# Reading a Binding Site Through Its Mutants: A Minibinder Against a CXXCW Motif Protein

The target is the PQQ-dependent catabolism-associated CXXCW motif protein from Thiotrichaceae; the sequence shown may be one domain of it. The binder is a minibinder of 91 residues.

Target sequence: MKRSLLPAFLCLGLSACQPASDAPICERTPDMPPGLKMEHYRGPTPACVPNAAMLDVPGLQALQRKEKPILIDVWAILLRRETGFPSVWLPNEEHDSLPGAVWLPNVGYGKLEPDIETYLQHNLQHLTGGDKSKPLVFFCVADCWMSWNTAQRVREYGYTKVYWYKDGTDGWAEAGLPLSKANPVPLE

Starting binder sequence: QPFSLEGLTSEDPADRIEAILQLYSLIRKAIKEAEAKGKSEAEVQKLKRLLEEAKEEIEQLAQEIEQSGDPGAKKALARSLRRFRRQRAAA

The two are predicted to dock like this:
Amino acid sequence: MKRSLLPAFLCLGLSACQPASDAPICERTPDMPPGLKMEHYRGPTPACVPNAAMLDVPGLQALQRKEKPILIDVWAILLRRETGFPSVWLPNEEHDSLPGAVWLPNVGYGKLEPDIETYLQHNLQHLTGGDKSKPLVFFCVADCWMSWNTAQRVREYGYTKVYWYKDGTDGWAEAGLPLSKANPVPLE
Amino acid sequence: QPFSLEGLTSEDPADRIEAILQLYSLIRKAIKEAEAKGKSEAEVQKLKRLLEEAKEEIEQLAQEIEQSGDPGAKKALARSLRRFRRQRAAA
């Protein structure tokens, strides 16, 4: 009962059998760190993100008309930590984000504390219903590496349809588009 | 007092000023709440001292960014200050 290579023979010529490699690729550039950005998170970000698709404002609007992407704001905020008590986000009351976005703070650091990594993974599983093919859009403010990091991290978790909205809430506001008040999802 | 505020550890001025702007807003809110609850003058003055220290650090970090000559850091700072001012105007 030998099934293995005969279908692969069909694929030897074989661009059709390697369809995932035909997608546009963000090649690494000198302005990128060797992996994730580990420090200096506020400053110019690259034109693309490895293993995910970059969106500008028109691109995100087009995606929203075509699909129902899950919008995830990763804007970092202060976290109160106290031994013996749950850790608590300390948000500004007036943080505004894209309408309908889910705000998961602090998931864009290069290295995550274990509880923050669990928080990200659990919320992604909840938001997608366990379907790793759901379209996900990660963003922050403009010139913020945390969403660039998060898009790559989430690809490493096995999510297959990941977008990076580069200009974030700053770009949205500058385009004259409305923002709305957001509250962070509590730590679990 | 055995708590910490995660997010305040960066040595990079552009990252750090973002965190201190958030801290400034939290201290300002804490002063208003302490006054409304009738806390002692000593307690309110301690908070007002912390607010002034945060303001001084914001000013120092902004100056470091301006003097760095780094156009990207200057742009990020300008956006952060615009968001901060917009927040205060809405409150």

The site poses a mixed chemical problem. Its loops offer greasy residues (the target's Ile77, Leu78 and Leu90) beside positive ones (Arg42, Arg80, Arg81), with negative ones nearby (Glu93, Glu94, Asp170, Glu174). A binder has to answer all three. This one begins with an N-terminal loop lying along target residues 78 to 82, a first helix reaching the target's His40 to Arg42 and Leu78, and a third helix whose arginines face the acidic residues.

Every structure here is modelled, and every verdict on binding is computed from the predicted interface, not measured. Whether any of these designs really binds is unknown.

## 1. Loop and first helix

Problem: Would the mutant with proline 2 to alanine, serine 4 to asparagine, aspartate 15 to glutamate and glutamine 22 to leucine be predicted to bind better or worse than the parent sequence?

Solution: Worse, by prediction, so the parent sequence stays. In the parent, binder Asp15 hydrogen-bonds to the backbone of the target's His40, Tyr41 and Arg42; Glu15 keeps a bond only to His40. Gln22 bonds to the backbone of the target's Ala76 and Leu78, and Leu22 merely grazes Asn92. Ser4's backbone pairing with the target's Arg81 also goes, and the whole pose shifts. Leucine's side chain cannot hydrogen-bond, which may be part of the loss, but four changes share it.

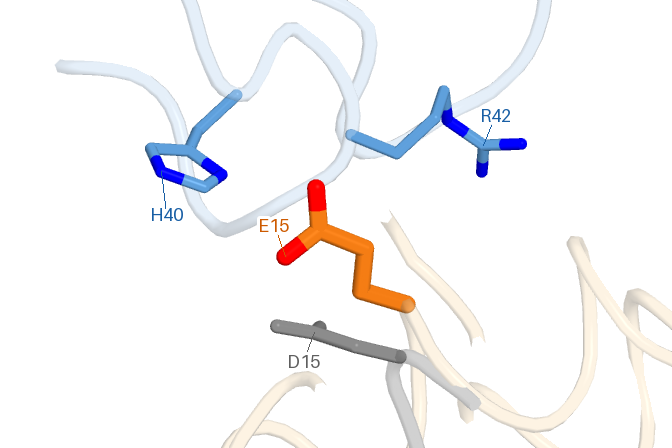
Aspartate 15 to glutamate near the target's His40 and Arg42, with the old side chain gray, the new one orange, the target's residues blue, and the old binder laid onto the new pose. These views use one predicted model apiece and draw its polar contacts as dashes; only those that persist from model to model count as bonds in the text.

## 2. One loop position, one distant position

Problem: If leucine 5 to methionine and leucine 50 to glutamine were the only differences from the parent sequence, would predicted binding remain the same?

Solution: No, it is predicted to decrease, and the parent sequence stays. Binder Leu5 packs on the target's Arg80; Met5 packs on Ala76, Ile77 and Leu78 instead. Residue 50 has no steady contact with the target either way. The loop's backbone pairing also rearranges: Ser4 now pairs with the target's Leu79 instead of Arg81, while Glu6 loses its pairing with Leu79. Met5's new contacts look favorable, so the contacts do not clearly explain the drop.

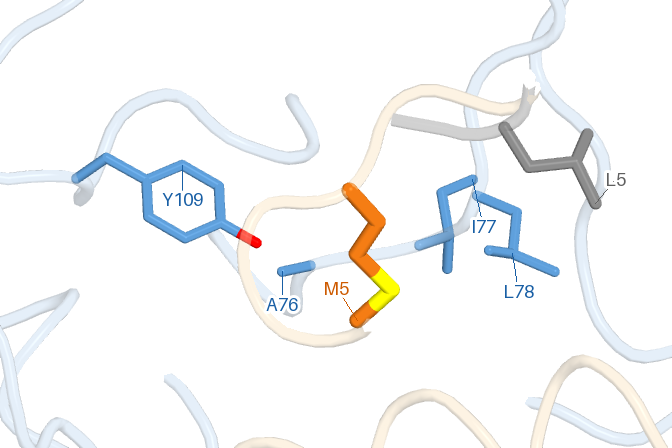
Leucine 5 to methionine near the target's Ala76, Ile77, Leu78 and Tyr109, with the old binder laid onto the new pose.

## 3. Two charged residues

Problem: Is it true, as my colleague thinks, that the mutant with glutamate 6 to methionine and arginine 83 to proline is predicted to bind more poorly than the parent sequence? I would value your opinion.

Solution: Yes, your colleague is right: predicted binding is far worse, and the parent sequence stays. In the parent, binder Glu6 forms a salt bridge with the target's Arg81, and binder Arg83 forms one with Asp170 while packing on Val141. The mutant has no reliable modelled pose, so its new contacts cannot be read. Neither replacement carries a charge, so the loss of both salt bridges is a likely contributor.

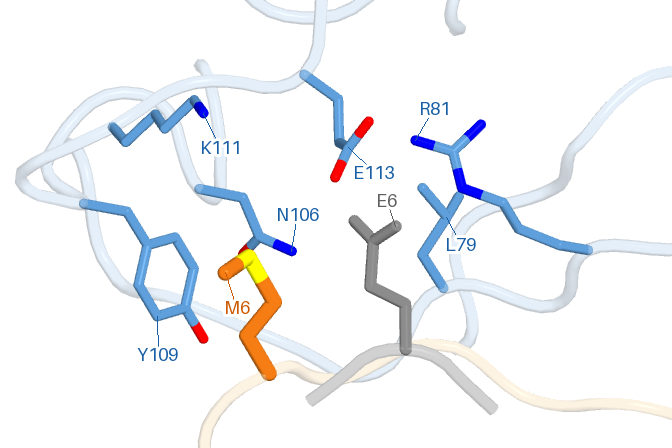
Glutamate 6 to methionine near the target's Leu79, Arg81 and Tyr109, with the mutant laid onto the earlier design's pose.

## 4. Loop, first helix and third helix

Problem: What is the net effect on predicted binding when the parent sequence is altered by glutamine 1 to serine, leucine 5 to methionine, aspartate 15 to glutamate and alanine 76 to asparagine?

Solution: A net gain in predicted binding; this mutant becomes the new parent sequence, carrying all four changes. Met5 again packs on the target's Ala76, Ile77 and Leu78. Glu15 here bonds to the backbone of His40 and Tyr41 and packs on Arg42 as well. Ala76 only packed on the target's Arg42, whereas Asn76 hydrogen-bonds to Asp143. Residue 1 has no steady contact before or after. Asparagine's polar side chain probably suits Asp143 better than alanine's, though the gain belongs to the group.

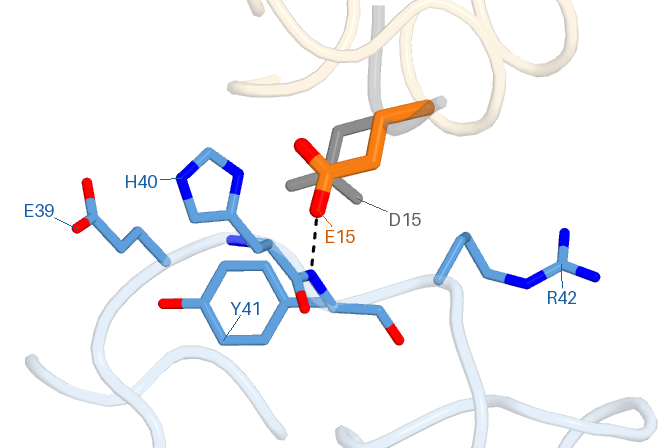
Aspartate 15 to glutamate near the target's Glu39, His40, Tyr41 and Arg42.

## 5. Two loop residues, two helix residues

Problem: True or false: compared with the parent sequence, serine 4 to tyrosine, methionine 5 to glutamine, glutamate 15 to serine and glutamate 18 to glutamine change predicted binding very little.

Solution: False; predicted binding deteriorates greatly, and the parent sequence stays. Tyr4 and Gln5 hold no steady contact, so the backbone pairing with the target's Leu79 and the packing on Ala76, Ile77 and Leu78 vanish. Ser15 only brushes the target's Arg42. Gln18 still hydrogen-bonds to Arg42, but Glu18 had made a salt bridge there. The pose shifts too. Losing two negative charges beside Arg42 plausibly hurts, without accounting for everything.

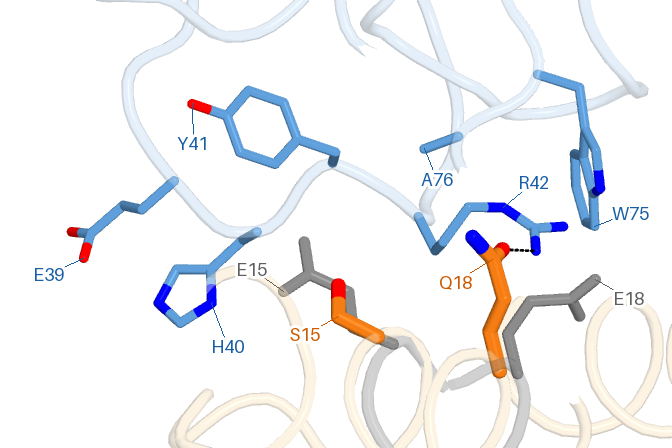
Glutamate 15 to serine and glutamate 18 to glutamine near the target's His40, Tyr41, Arg42 and Trp75.

## 6. Two greasy side chains

Problem: Would the mutant with leucine 8 to isoleucine and leucine 26 to valine be predicted to bind better or worse than the parent sequence?

Solution: Neither; the prediction is about the same, and the parent sequence stays. Ile8 packs on the target's Leu78 just as Leu8 did. Val26 keeps Leu90 but gives up Leu78. Elsewhere, binder Gln87 picks up a hydrogen bond to the target's Asn92. Both replacements remain nonpolar, which probably explains why so little changes.

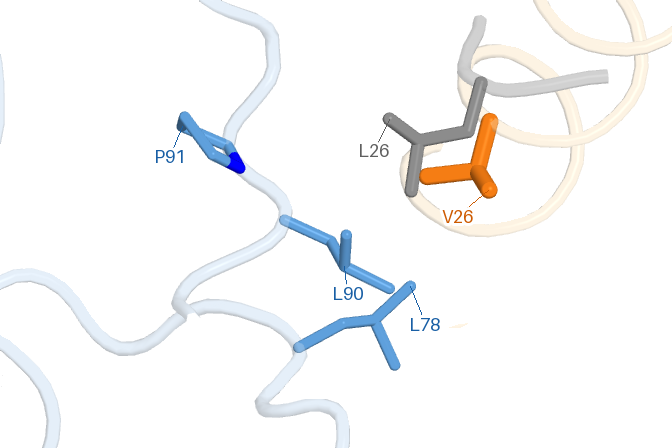
Leucine 26 to valine near the target's Leu78, Leu90 and Pro91.

## 7. The loop and the third helix

Problem: If serine 4 to tryptophan, arginine 79 to tyrosine, arginine 82 to asparagine and glutamine 87 to histidine were the only differences from the parent sequence, would predicted binding remain the same?

Solution: No, it is predicted to decrease, and the parent sequence stays. Binder Arg79 and Arg82 both form salt bridges with the target's Glu174. Tyr79 replaces its own with a hydrogen bond, and Asn82 has no steady contact. Trp4 packs on Leu79 but loses the backbone pairing there. His87 keeps its bond to the backbone of Glu94 and spreads onto His95 and Asp96. Removing two positive charges facing Glu174 likely costs more than these new contacts repay.

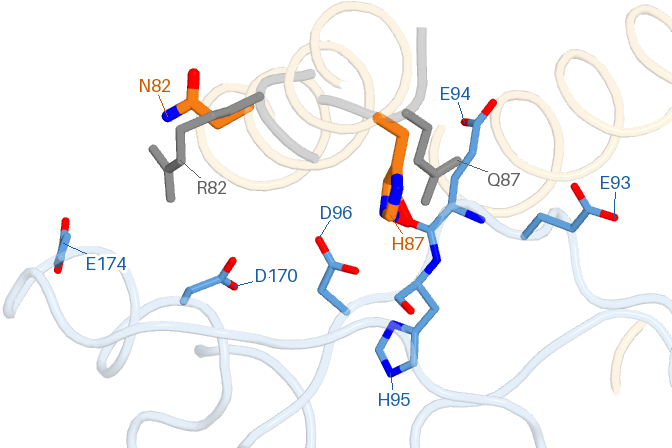
Arginine 82 to asparagine and glutamine 87 to histidine near the target's Glu94, His95, Asp96 and Glu174.

## 8. Neighbors in the loop

Problem: Is it true, as my colleague thinks, that the mutant with phenylalanine 3 to isoleucine and serine 4 to glutamate is predicted to bind more poorly than the parent sequence? I would value your opinion.

Solution: No, it is predicted to bind more strongly, and it becomes the new parent sequence with both changes. Phe3 packs on the target's Leu90; Ile3 packs on Leu78 and Leu90. Glu4 keeps Ser4's backbone pairing with Leu79 and its packing on Arg81, and adds a salt bridge to Arg81. That matched charge is a plausible source of the gain, but Ile3 arrives with it and may share the credit.

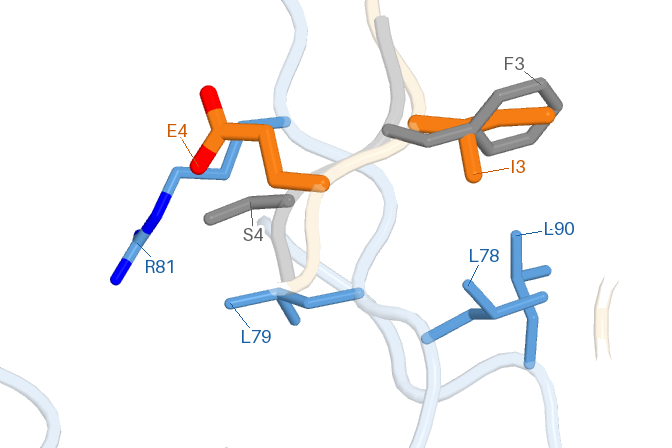
Phenylalanine 3 to isoleucine and serine 4 to glutamate near the target's Leu78, Leu79, Arg81 and Leu90.

## 9. Larger and greasier

Problem: What is the net effect on predicted binding when the parent sequence is altered by isoleucine 3 to tryptophan, glutamate 6 to leucine, asparagine 76 to phenylalanine and alanine 91 to asparagine?

Solution: A large net loss in predicted binding; the parent sequence stays. Trp3 finds no steady contact where Ile3 packed on the target's Leu78 and Leu90. Glu6 now packs on Tyr109, and Leu6 gives that up. Phe76 trades the hydrogen bond to Asp143 for packing on Arg42. Residue 91 grazes Glu94 in both. The backbone pairings of binder Pro2 and Glu4 disappear as well. Tryptophan's bulk may be too much for the spot Ile3 fills, though the changes cannot be separated.

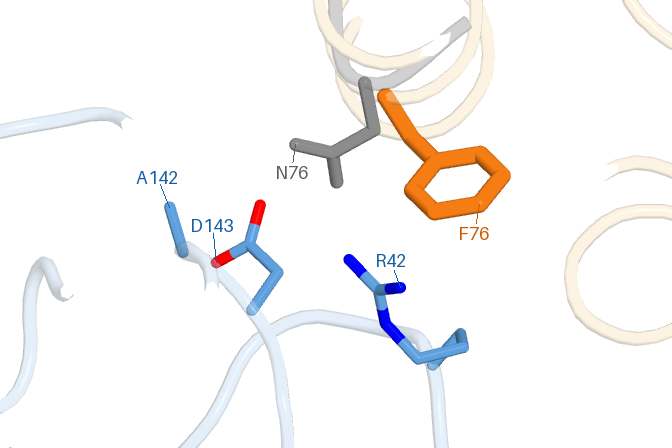
Asparagine 76 to phenylalanine near the target's Arg42, Ala142 and Asp143.

## 10. Three arginines and a methionine

Problem: True or false: compared with the parent sequence, methionine 5 to leucine, arginine 79 to glutamine, arginine 82 to phenylalanine and arginine 83 to alanine change predicted binding very little.

Solution: False; predicted binding deteriorates greatly, and the parent sequence stays. Arg79 holds a salt bridge with the target's Glu174, and Arg83 holds one with Asp170; Arg82 now only skims Glu174. Met5 packs on Ala76, Ile77 and Leu78. The mutant's pose is too uncertain to read new contacts. Stripping three positive charges from a helix that faces acidic residues is the likeliest cause.

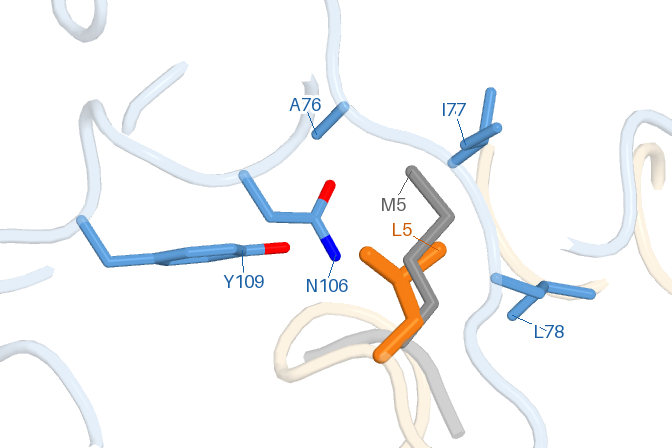
Methionine 5 to leucine near the target's Ala76, Ile77, Leu78 and Tyr109.

## 11. Swapping polar and nonpolar

Problem: Would the mutant with isoleucine 3 to lysine, aspartate 12 to glutamate, alanine 14 to valine and glutamate 15 to valine be predicted to bind better or worse than the parent sequence?

Solution: Far worse, by prediction, and the parent sequence stays. Lys3 leaves the target's Leu78 and Leu90 for Tyr109 and the backbone of Lys111. Val15 packs on Arg42 but loses the hydrogen bonds to the backbone of His40 and Tyr41. Residues 12 and 14, which made only passing contact, now make none that is steady. The pose shifts. Valine's side chain cannot hydrogen-bond, which probably contributes.

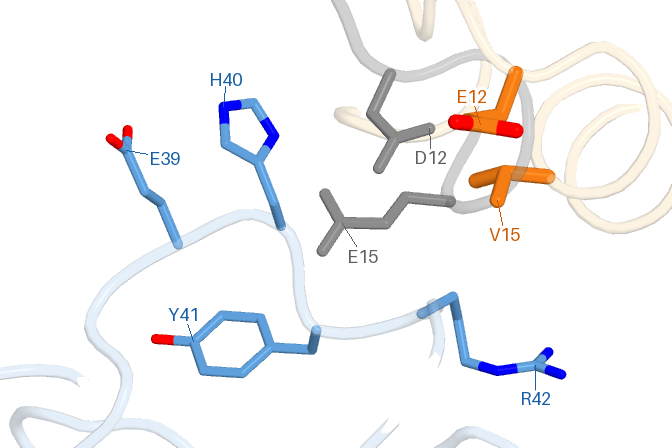
Aspartate 12 to glutamate and glutamate 15 to valine near the target's His40, Tyr41 and Arg42.

## 12. Moving negative charge

Problem: If proline 2 to isoleucine, glutamate 18 to serine, glutamine 87 to glutamate and arginine 88 to glutamate were the only differences from the parent sequence, would predicted binding remain the same?

Solution: No, it is predicted to decrease, and the parent sequence stays. Ile2 keeps the backbone pairing with the target's Arg81 but not the packing on Glu82. Ser18 loses the salt bridge with Arg42. Glu87 drops Asn92 and sits against Glu94, while residue 88 has no steady contact either way. Binder Arg86 also loses its salt bridge with Asp96. Adding negative charge beside an acidic stretch is a likely part of the cost.

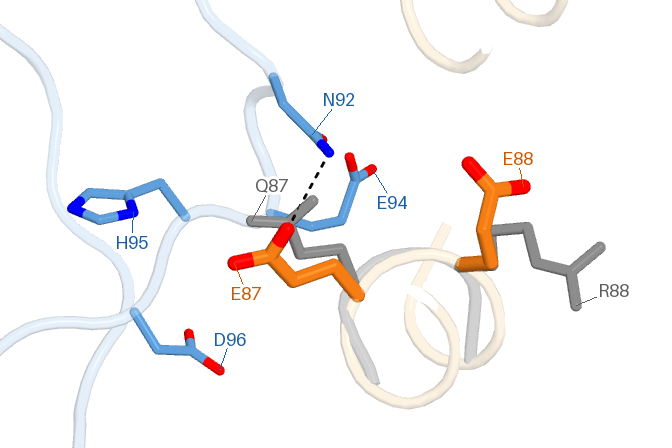
Glutamine 87 to glutamate and arginine 88 to glutamate near the target's Asn92, Glu94, His95 and Asp96.

## 13. Trimming and reversing

Problem: Is it true, as my colleague thinks, that the mutant with glutamate 6 to glycine, glutamate 18 to asparagine, leucine 23 to alanine and arginine 86 to glutamate is predicted to bind more poorly than the parent sequence? I would value your opinion.

Solution: Yes, your colleague is right: predicted binding is worse, and the parent sequence stays. Gly6 bonds to the target's Tyr109 through its own backbone, in place of Glu6's packing. Asn18 keeps Trp75 but loses the salt bridge with Arg42. Ala23 skims Leu78, as Leu23 did. Glu86 loses Arg86's salt bridge with Asp96. Elsewhere, binder Arg82 gains a salt bridge with Asp170 and Lys29 loses one with Glu93. The reversed charge at 86 and the lost charge at 18 probably both matter.

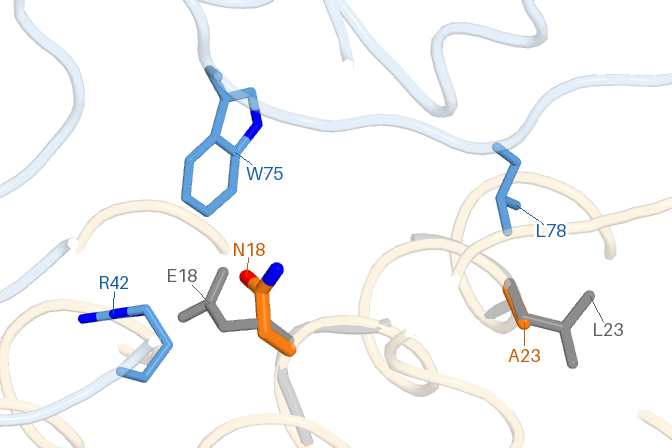
Glutamate 18 to asparagine and leucine 23 to alanine near the target's Arg42, Trp75 and Leu78.

## 14. More arginine

Problem: What is the net effect on predicted binding when the parent sequence is altered by proline 2 to arginine, lysine 55 to arginine, leucine 81 to arginine and glutamine 87 to serine?

Solution: No net effect is predicted, and the parent sequence stays. Arg2 keeps the backbone pairing with the target's Arg81, though it brings like charge close to it. Binder residues 55 and 81 have no steady contact before or after. Ser87 gives up Asn92 but hydrogen-bonds to the backbone of Glu94. The preserved backbone pairing may help offset the like charge.

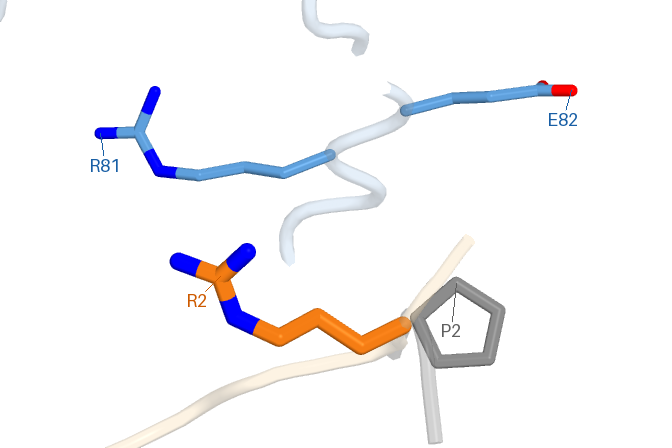
Proline 2 to arginine near the target's Arg81 and Glu82.

## 15. Two tyrosines

Problem: True or false: compared with the parent sequence, serine 25 to tyrosine and arginine 83 to tyrosine change predicted binding very little.

Solution: False; predicted binding deteriorates greatly, and the parent sequence stays. Residue 25 brushes the target's Asn92 in both versions. Arg83 packs on Val141 and forms a salt bridge with Asp170; Tyr83 only grazes Glu94. Binder Arg79 also loses its salt bridge with Glu174, and Asn76 its bond to Asp143. Tyrosine lacks the positive charge that Asp170 calls for, a likely reason for much of the loss.

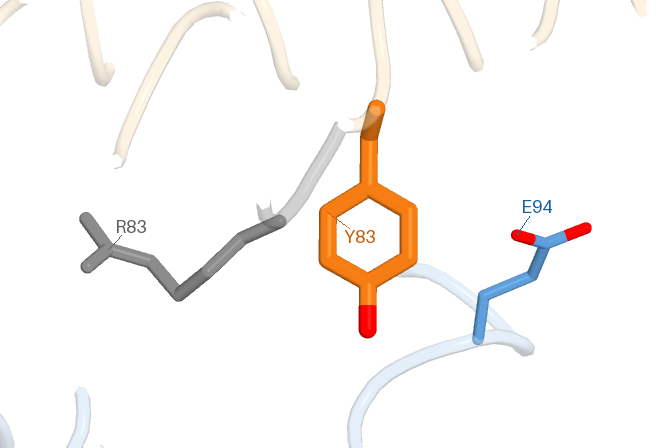
Arginine 83 to tyrosine near the target's Glu94, with the old binder laid onto the new pose.

## The best design and what the target wants

The best design overall is the mutant from problem 8. It differs from the start by glutamine 1 to serine, phenylalanine 3 to isoleucine, serine 4 to glutamate, leucine 5 to methionine, aspartate 15 to glutamate and alanine 76 to asparagine, and it is predicted to bind better than the start.

Final binder sequence: SPIEMEGLTSEDPAERIEAILQLYSLIRKAIKEAEAKGKSEAEVQKLKRLLEEAKEEIEQLAQEIEQSGDPGAKKNLARSLRRFRRQRAAA

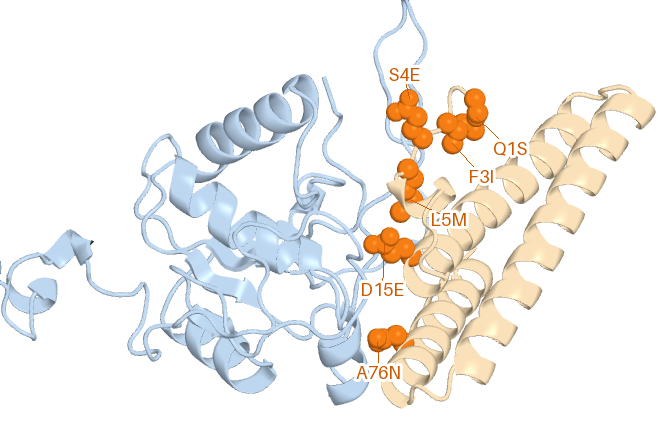
The whole final complex, with the target pale blue, the binder pale orange, and the side chains that differ from the start as orange spheres.

The predictions favor a binder that answers each patch in kind. Since the changes came in groups, these lessons are leanings, not proofs.

Against the target's Leu78 and Leu90, they favor nonpolar side chains at binder positions 3, 5, 8 and 26. Isoleucine at 3 and methionine at 5 belong to the best design; leucine, isoleucine or valine seems interchangeable at 8 and 26 within the swaps tried. Tryptophan or lysine at 3, and glutamine at 5, appear only in mutants that fare far worse.

Against the target's Arg42 and Arg81, they favor negative charge: glutamate at 4, 15 and 18. Glutamate at 15 also reaches the backbone of His40 and Tyr41, though it appears in a losing group as well as a winning one. Every replacement of Glu6 or Glu18 sits in a losing group, so both are best kept. So is Gln22, for its bonds to the target's backbone.

Against Asp96, Asp170 and Glu174, they favor arginine at 86, 83 and 79. Position 83 looks the most sensitive: proline, alanine and tyrosine there all accompany large predicted losses. Asparagine at 76 suits Asp143.

Positions 2 and 87 look more forgiving, since arginine and serine there came together without predicted harm. What to avoid is uncharged side chains where a salt bridge stands, extra negative charge near Glu94 and Asp96, and bulk at position 3.